Engineer: Which surface of the ribonuclease P protein component from Erysipelotrichaceae does this 74-residue minibinder cover?

Target: MKKKYRVKKADEFQTIIEHRKFVSCPSLVLYVKARKEDQSRIGISVGKKLGNAVVRNKTKRQVRMMFQEIYDFNENFDGILIVRKKFLEQSYSDNKKDLESLIKKVKIKKYA

Starting binder: MESFEELLKKFSPEDASKLKSAIEKVIEALRENGGEIDAEEAMDYALDEAEDMSDDEMMEIFRAFWKILNELEQ

Predicted starting complex, target first:
């Protein structure tokens, strides 16, 4: 996932979370806010307790790969994706289905 | 300006302790990295403390975390 598609600044994280809109499932939580730039941007958080640096970087890379496969970065929201412990207990395919479900919920709700 | 301690009073003693722990870990990581940490990595510390919370409690911890952290960098 290209760097222009990443939320990386502290004030951006604060702004998205202060919007108070999210969708969730047991493996993932997705915070959303109307996008700031000409393209959608996604930040990813994986708790340090979930594994060592190798495990966490692999997990972030898997999530970024899933977004590249299913997400249109012309969508009208920015997001912060929280990876929960259950994500590490599920297959790549099941996690990808969970992510697709959350993105669909965002589109249906129009992040109201 | 609102103090860190005043913001902590808005939470239960247990939640305030978790929030303080996450902030202290970020401050220590900043010291080790010459004053820089990317925002995704900083949030990982908050997530560790909020992992077992309900979705609404987790959101409130994250909101306070970023408010405090950004105010400390002023």
């Amino acid at each position: 996932m290209k760097k222009k598609y990443r939320v990386k600044k502290a004030d951006e994280f604060q702004t998205i979370i202060e919007h108070r809109k999210f969708v969730s499932c047991p493996s993932l939580v997705l915070y959303v806010k109307a996008r700031k730039e000409d393209q959608s941007r996604i930040g990813i958080s994986v708790g340090k307790k979930l594994g060592n640096a190798v495990v966490r970087n692999k997990t972030k890379r898997q999530v970024r790969m899933m977004f590249q496969e299913i997400y249109d970065f012309n969508e009208n929201f920015d997001g912060i994706l929280i990876v929960r412990k259950k994500f590490l207990e599920q297959s790549y395919s099941d996690n990808k289905k969970d992510l697709e479900s959350l993105i669909k919920k965002v589109k249906i709700k129009k992040y109201a | 300006m609102e103090s860190f301690e005043e913001l902590l009073k808005k939470f239960s003693p247990e939640d305030a302790s978790k929030l303080k722990s996450a902030i202290e870990k970020v401050i220590e990581a900043l010291r080790e990295n010459g004053g820089e940490i990317d925002a995704e990595e900083a949030m990982d510390y908050a997530l560790d403390e909020a992992e077992d919370m309900s979705d609404d409690e987790m959101m409130e911890i994250f909101r306070a975390f970023w408010k405090i952290l950004n105010e400390l960098e002023q």

Analyst: It covers a hydrophobic patch where a target helix meets a sheet, including Phe13, Ile17, Tyr31 and Ile82. Beside it run exposed backbone from Ile44 to Lys49 and a rim of lysines and arginines. All structures and outcomes here are computed predictions, with no binding measured. Each round changes the parent sequence, meaning the best binder so far.

Engineer: Does asparagine in place of Leu47, with glutamine in place of Glu51, undermine what the starting binder does well?

Analyst: No, it is predicted to build on it, and both changes carry forward. Leu47 rested against target Ser45 through Gly47 and Ile82. Asn47 hydrogen-bonds to the Ser45 side chain and the backbone of Ser45 and Val83, while binder Gln51 bonds to target Arg84 and Lys85. Satisfying exposed polar groups may explain the shared gain.

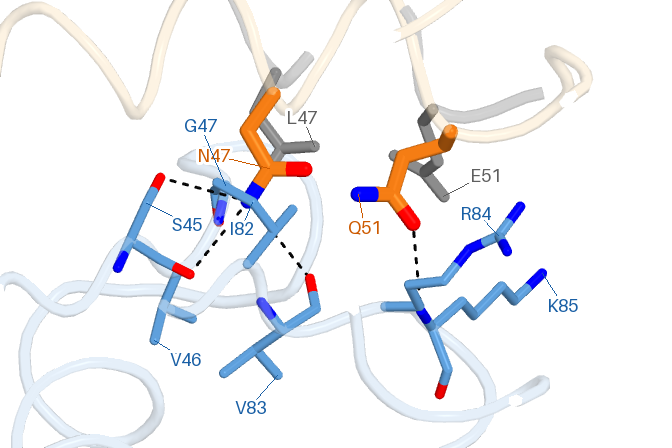
Asparagine in place of Leu47 and glutamine in place of Glu51, with old side chains gray, new ones orange, and target residues including Ser45, Val83 and Lys85 blue. Here and below, any dashes link polar atoms that lie close in one sampled model; only those that persist from model to model count as bonds in the text.

Engineer: What is your verdict on glutamate in place of Met43 and isoleucine in place of Asp48: help, hindrance or neither?

Analyst: A large predicted hindrance. Met43 sat against target Phe13, Ile17 and Ile82, and Asp48 bonded to the backbone of target Lys48 and Lys49. The variant cannot be placed reliably, so a buried charge and lost hydrogen bonds are only possible explanations.

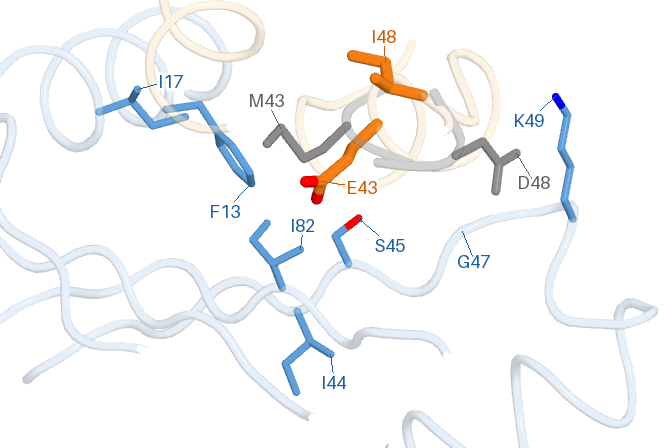
Glutamate in place of Met43 and isoleucine in place of Asp48, overlaid on the parent's pose near target Phe13, Ile17 and Lys49.

Engineer: Does arginine in place of Glu40, with tryptophan in place of Phe62, help or hurt?

Analyst: It hurts predicted binding. Arg40 loses glutamate's salt bridges to target Lys60 and Arg64 and its bond to the Ile44 backbone. Trp62 keeps phenylalanine's partners, so I suspect the charge reversal, though neither change is isolated.

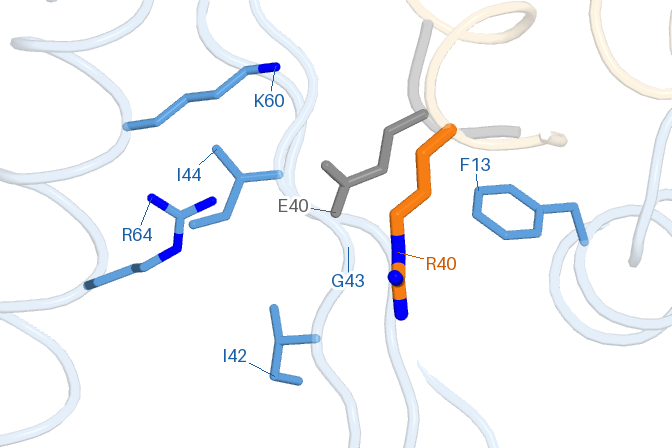
Arginine in place of Glu40, near target Ile44, Lys60 and Arg64.

Engineer: With glutamate in place of Asp38 and lysine in place of Arg63, does the variant bind more tightly than the parent sequence?

Analyst: No, about as tightly, as modelled. Position 38 has no lasting contact either way. Lys63 still lies against target Ile17 but loses the salt bridge to Glu18, suggesting that bridge matters little.

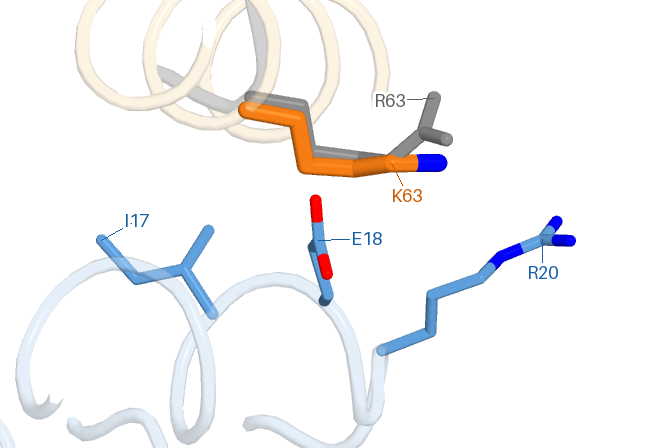
Lysine in place of Arg63, near target Ile17, Glu18 and Arg20.

Engineer: Tell me if lysine in place of Glu36, with proline in place of Asp38, compromises binding.

Analyst: No, predicted binding is about the same, and the parent sequence stays. Neither of these binder strand positions engages the target steadily, before or after.

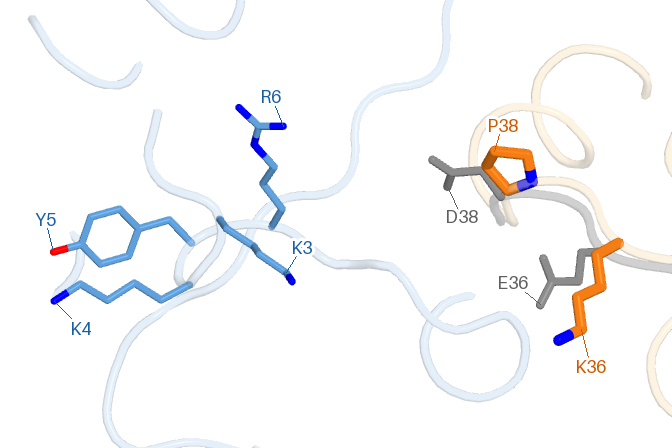
Lysine in place of Glu36 and proline in place of Asp38, near target Lys3 through Arg6.

Engineer: Does valine in place of Asn70, with leucine in place of Glu73, undermine the parent sequence?

Analyst: No, it improves on it in the prediction, and both changes are kept. Val70 gives up a hydrogen bond to target Gln14 but nestles against it and Ala10. Leu73 reaches target Tyr5 and Val7, where glutamate had no stable partner, and binder Leu30 and Glu36 now meet target Tyr5 and Arg6, respectively. Together, the changes seem to extend the hydrophobic interface.

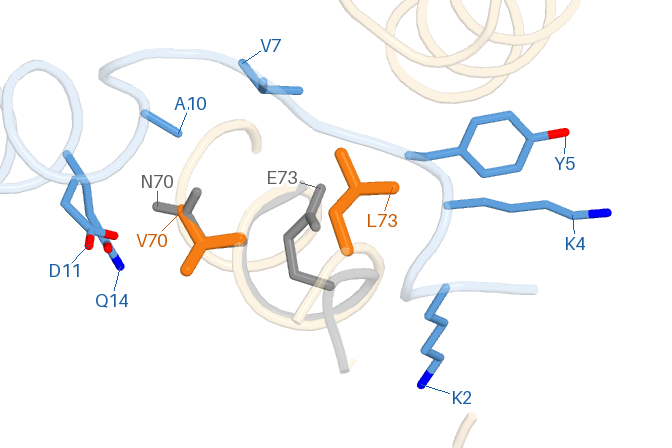
Valine in place of Asn70 and leucine in place of Glu73, near target Tyr5, Val7, Ala10 and Gln14.

Engineer: Your verdict on proline in place of Asp38 and methionine in place of Trp66?

Analyst: A hindrance, as computed. Trp66 covered target Val7, Ala10, Phe13 and Gln14, and the slimmer methionine misses Val7. Proline was tolerated in an earlier background, so losing the broad ring is the likelier cause.

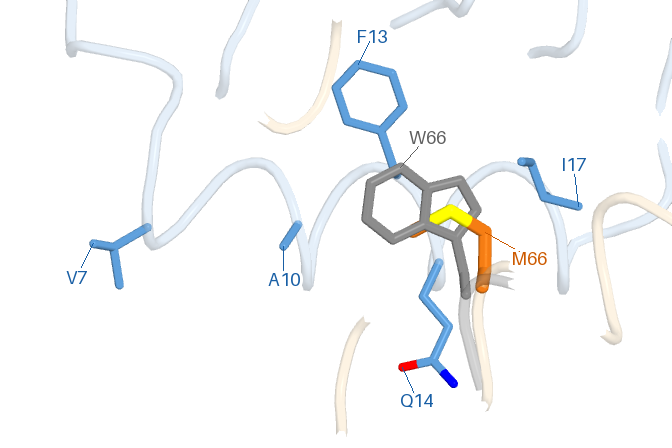
Methionine in place of Trp66, near target Val7, Ala10 and Phe13.

Engineer: Does asparagine in place of Phe62, with isoleucine in place of Gln74, help or hurt?

Analyst: It hurts badly in the prediction. Phe62 fitted against target Ile17, Tyr31 and Ile82. Asn62 hydrogen-bonds to Tyr31 but leaves Ile82, probably a poor trade in a hydrophobic patch. Binder position 74 has little contact either way.

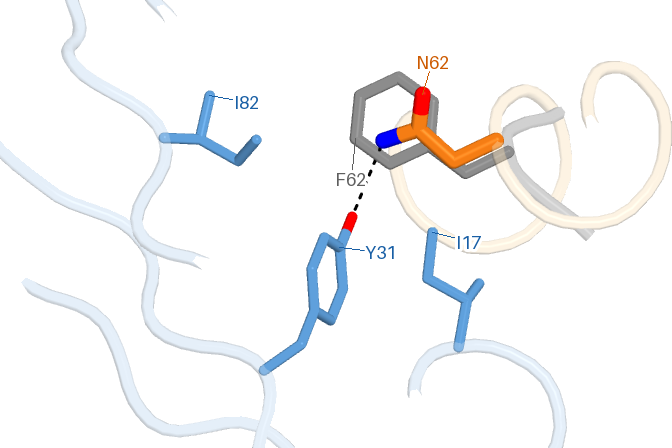
Asparagine in place of Phe62, near target Ile17, Tyr31 and Ile82.

Engineer: Is binding tighter with lysine in place of Ile27 and isoleucine in place of Arg63?

Analyst: No, it is expected to be about as tight. Position 27 stays off the interface. Ile63 lies against target Ile17, Glu18 and Arg20, and relief from repulsion by Arg20 may offset the lost Glu18 salt bridge.

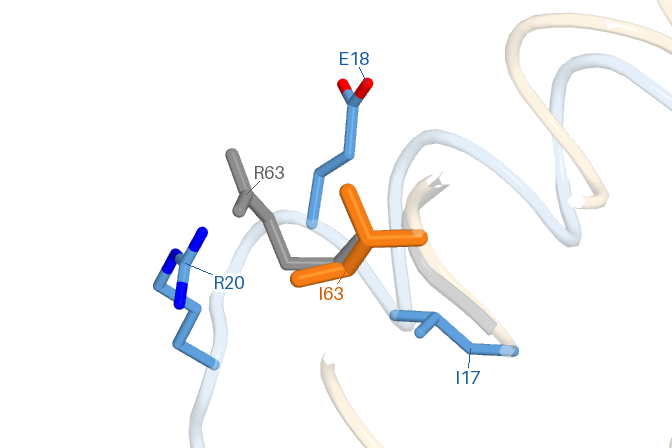
Isoleucine in place of Arg63, near target Ile17, Glu18 and Arg20.

Engineer: Tell me if leucine in place of Ala39, with asparagine in place of Asp55, compromises binding.

Analyst: Yes, predicted binding is compromised. The bulkier Leu39 touches target Ala10 but loses a backbone hydrogen bond with Lys8. Neutral Asn55 keeps its bond to target Ser24 but cannot form the Arg84 salt bridge. Either loss could matter.

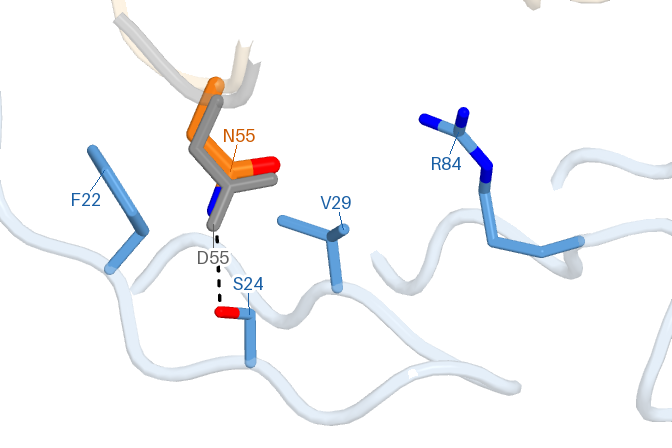
Asparagine in place of Asp55, near target Phe22, Ser24 and Arg84.

Engineer: Does methionine in place of Leu69, with serine in place of Leu72, undermine the parent sequence?

Analyst: No, it is predicted to keep pace. Met69 only grazes target Val7, which leucine sat against, and Ser72 brushes target Met1 and Lys2. Binder Leu73 loses its contacts, while binder Gln74 gains a possibly compensating bond to the target's Val7 backbone.

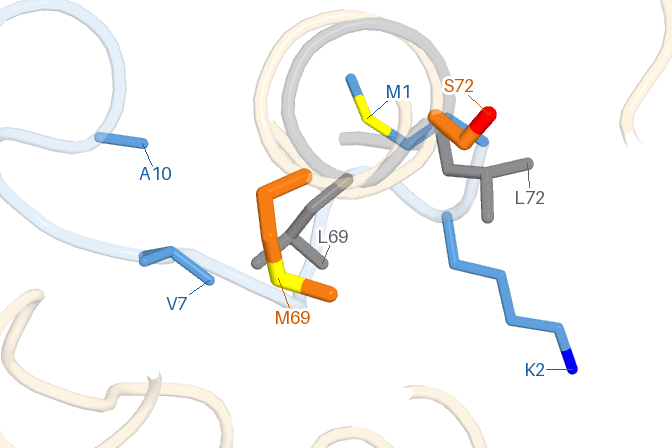
Methionine in place of Leu69 and serine in place of Leu72, near target Met1, Lys2 and Val7.

Engineer: Is glycine in place of Asp44, with phenylalanine in place of Leu72, a help, a hindrance or neither?

Analyst: A predicted hindrance. Asp44 bonded to target Ser45 and the Val46 backbone and paired with Lys60. Glycine loses those interactions and may also loosen the binder's helix. Neither residue at binder position 72 holds a contact.

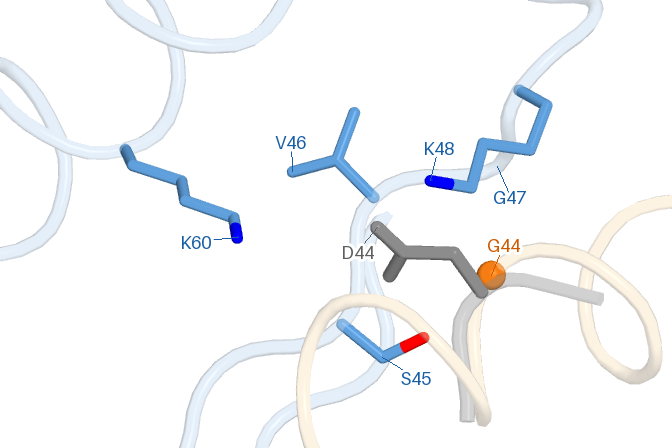
Glycine in place of Asp44, near target Ser45, Val46 and Lys60.

Engineer: Does methionine in place of Leu30, with isoleucine in place of Arg63, help or hurt?

Analyst: Neither, as modelled. Met30 loses leucine's contact with target Tyr5, and Ile63 again lies along target Ile17, Glu18 and Arg20. Neither original side chain appears essential.

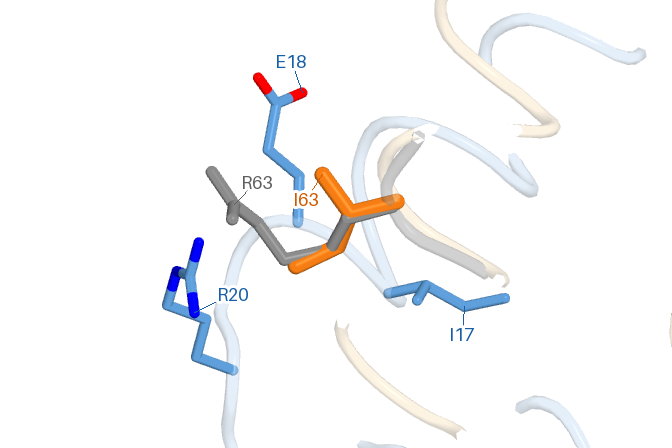
Isoleucine in place of Arg63, beside target Ile17, Glu18 and Arg20.

Engineer: With alanine in place of Gln51 and glutamate in place of Asp55, does the variant bind more tightly?

Analyst: No, less tightly, by prediction. Gln51 only skimmed the target in this parent sequence, and Glu55 retains the links to target Phe22, Ser24 and Arg84. These contacts do not readily explain the decline.

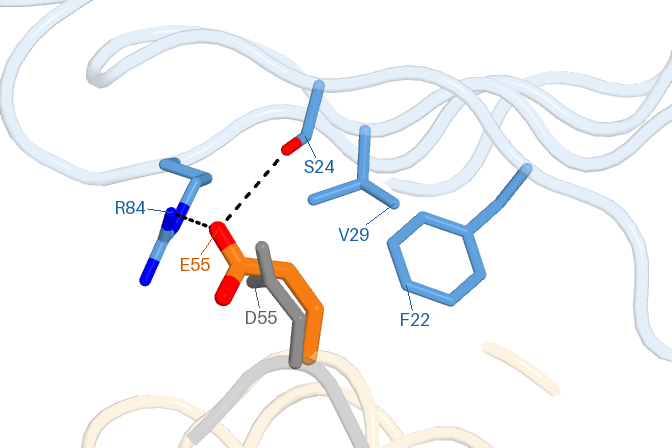
Glutamate in place of Asp55, near target Phe22, Ser24 and Arg84.

Engineer: Tell me if tyrosine in place of Asp48, with asparagine in place of Asp55, compromises binding.

Analyst: Yes, predicted binding is severely compromised. Tyr48 touches target Lys48 and Lys49 without aspartate's bonds to their backbone. Asn55 trades the salt bridge with target Arg84 for a hydrogen bond. Removing both acids probably suits this basic surface poorly.

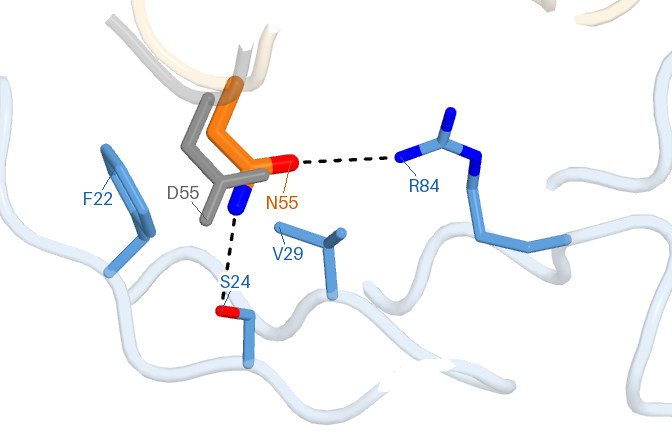
Asparagine in place of Asp55, beside target Phe22, Ser24 and Arg84.

Engineer: Does aspartate in place of Glu36, with valine in place of Ala39, undermine the parent sequence?

Analyst: Yes, it undermines computed binding. The shorter Asp36 loses contact with target Arg6 and the salt bridge to Lys8. Val39 adds packing but loses the backbone bond to target Lys8, as leucine did, suggesting that bulk here disturbs backbone pairing.

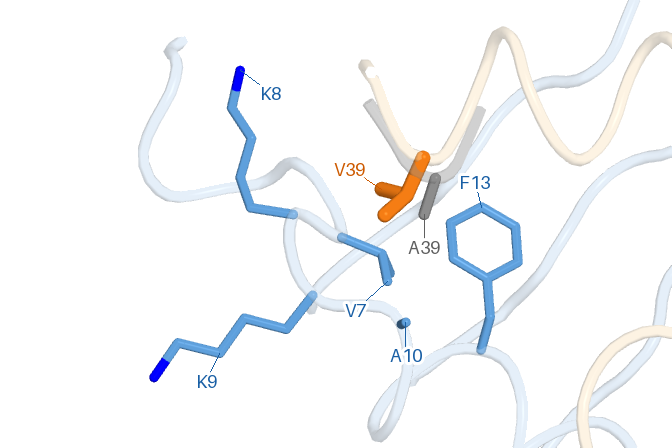
Valine in place of Ala39, near target Lys8, Lys9, Ala10 and Phe13.

Engineer: Could you give me your verdict on tryptophan in place of Gln51 and valine in place of Met59?

Analyst: A major hindrance, in the prediction. Trp51 scarcely reaches target Lys49, and Val59 keeps methionine's target partners, Arg20, Phe22 and Tyr31. The contacts leave so large a drop unexplained, although valine's low helix propensity might contribute.

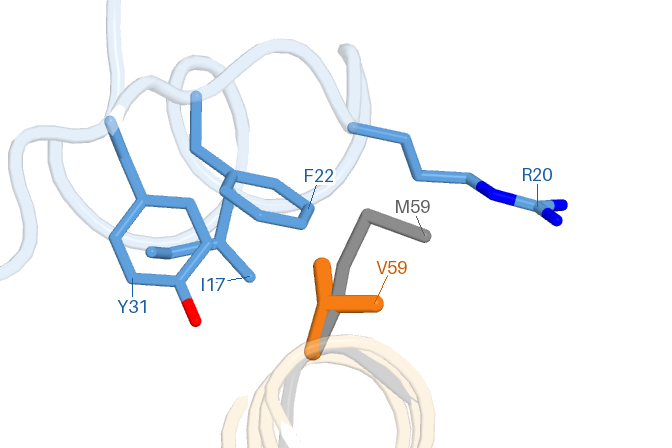
Valine in place of Met59, near target Arg20, Phe22 and Tyr31.

Engineer: Does histidine in place of Met43, with valine in place of Asp48, help or hurt?

Analyst: It hurts predicted binding greatly. His43 gains a hydrogen bond to target Ser45 but loses Ile82, and valine's side chain cannot bond to the backbone of target Lys48 and Lys49. Every variant replacing binder Asp48 fares far worse, though always alongside another change.

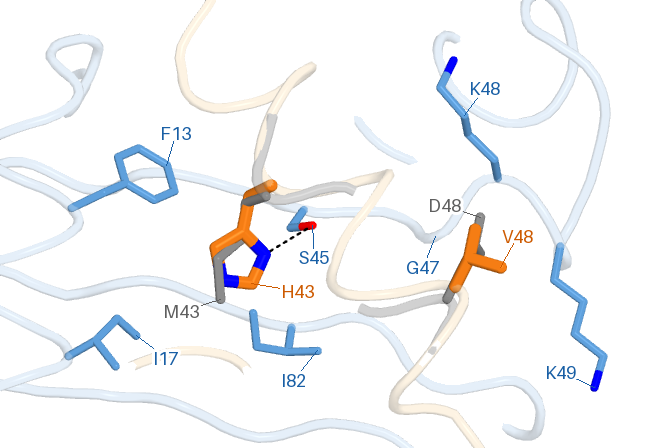
Histidine in place of Met43 and valine in place of Asp48, near target Ser45, Lys48, Lys49 and Ile82.

Engineer: Which design comes out best?

Analyst: The one carrying Asn47, Gln51, Val70 and Leu73. Its predicted binding is far better than the starting binder's, and its interface is modelled with confidence.

Final binder: MESFEELLKKFSPEDASKLKSAIEKVIEALRENGGEIDAEEAMDYANDEAQDMSDDEMMEIFRAFWKILVELLQ

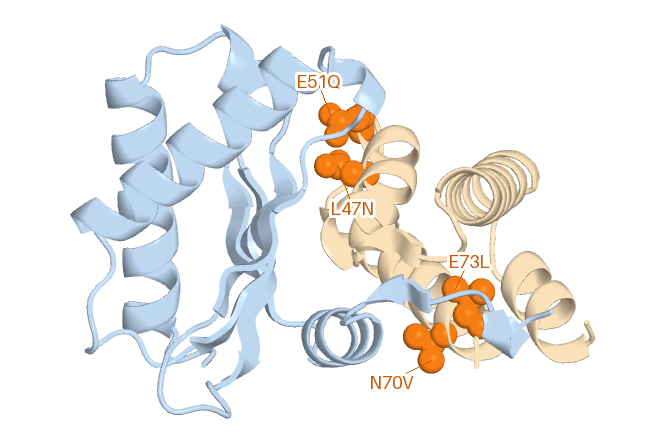
The final complex, with the target pale blue, the binder pale orange, and side chains that differ from the start as orange spheres.

Engineer: What does this target want from a binder?

Analyst: The predictions favor a hydrophobic center bordered by acids, though paired changes make individual roles inferences. On the binder, Met43, Met59, Phe62 and Trp66 cover the target's nonpolar patch, with Val70 and Leu73 extending the coverage. Glu40, Asp44 and Asp55 meet positive charges, Asn47 and Asp48 hydrogen-bond to exposed target backbone, and small Ala39 appears to allow backbone pairing. Positions 27, 38 and 63 look more forgiving.

The predictions favor avoiding polar side chains at 43 and 62, bulk at 39 and a smaller residue at 66. They also favor keeping the acids at 40, 44, 48 and 55, with aspartate the safer choice at 55.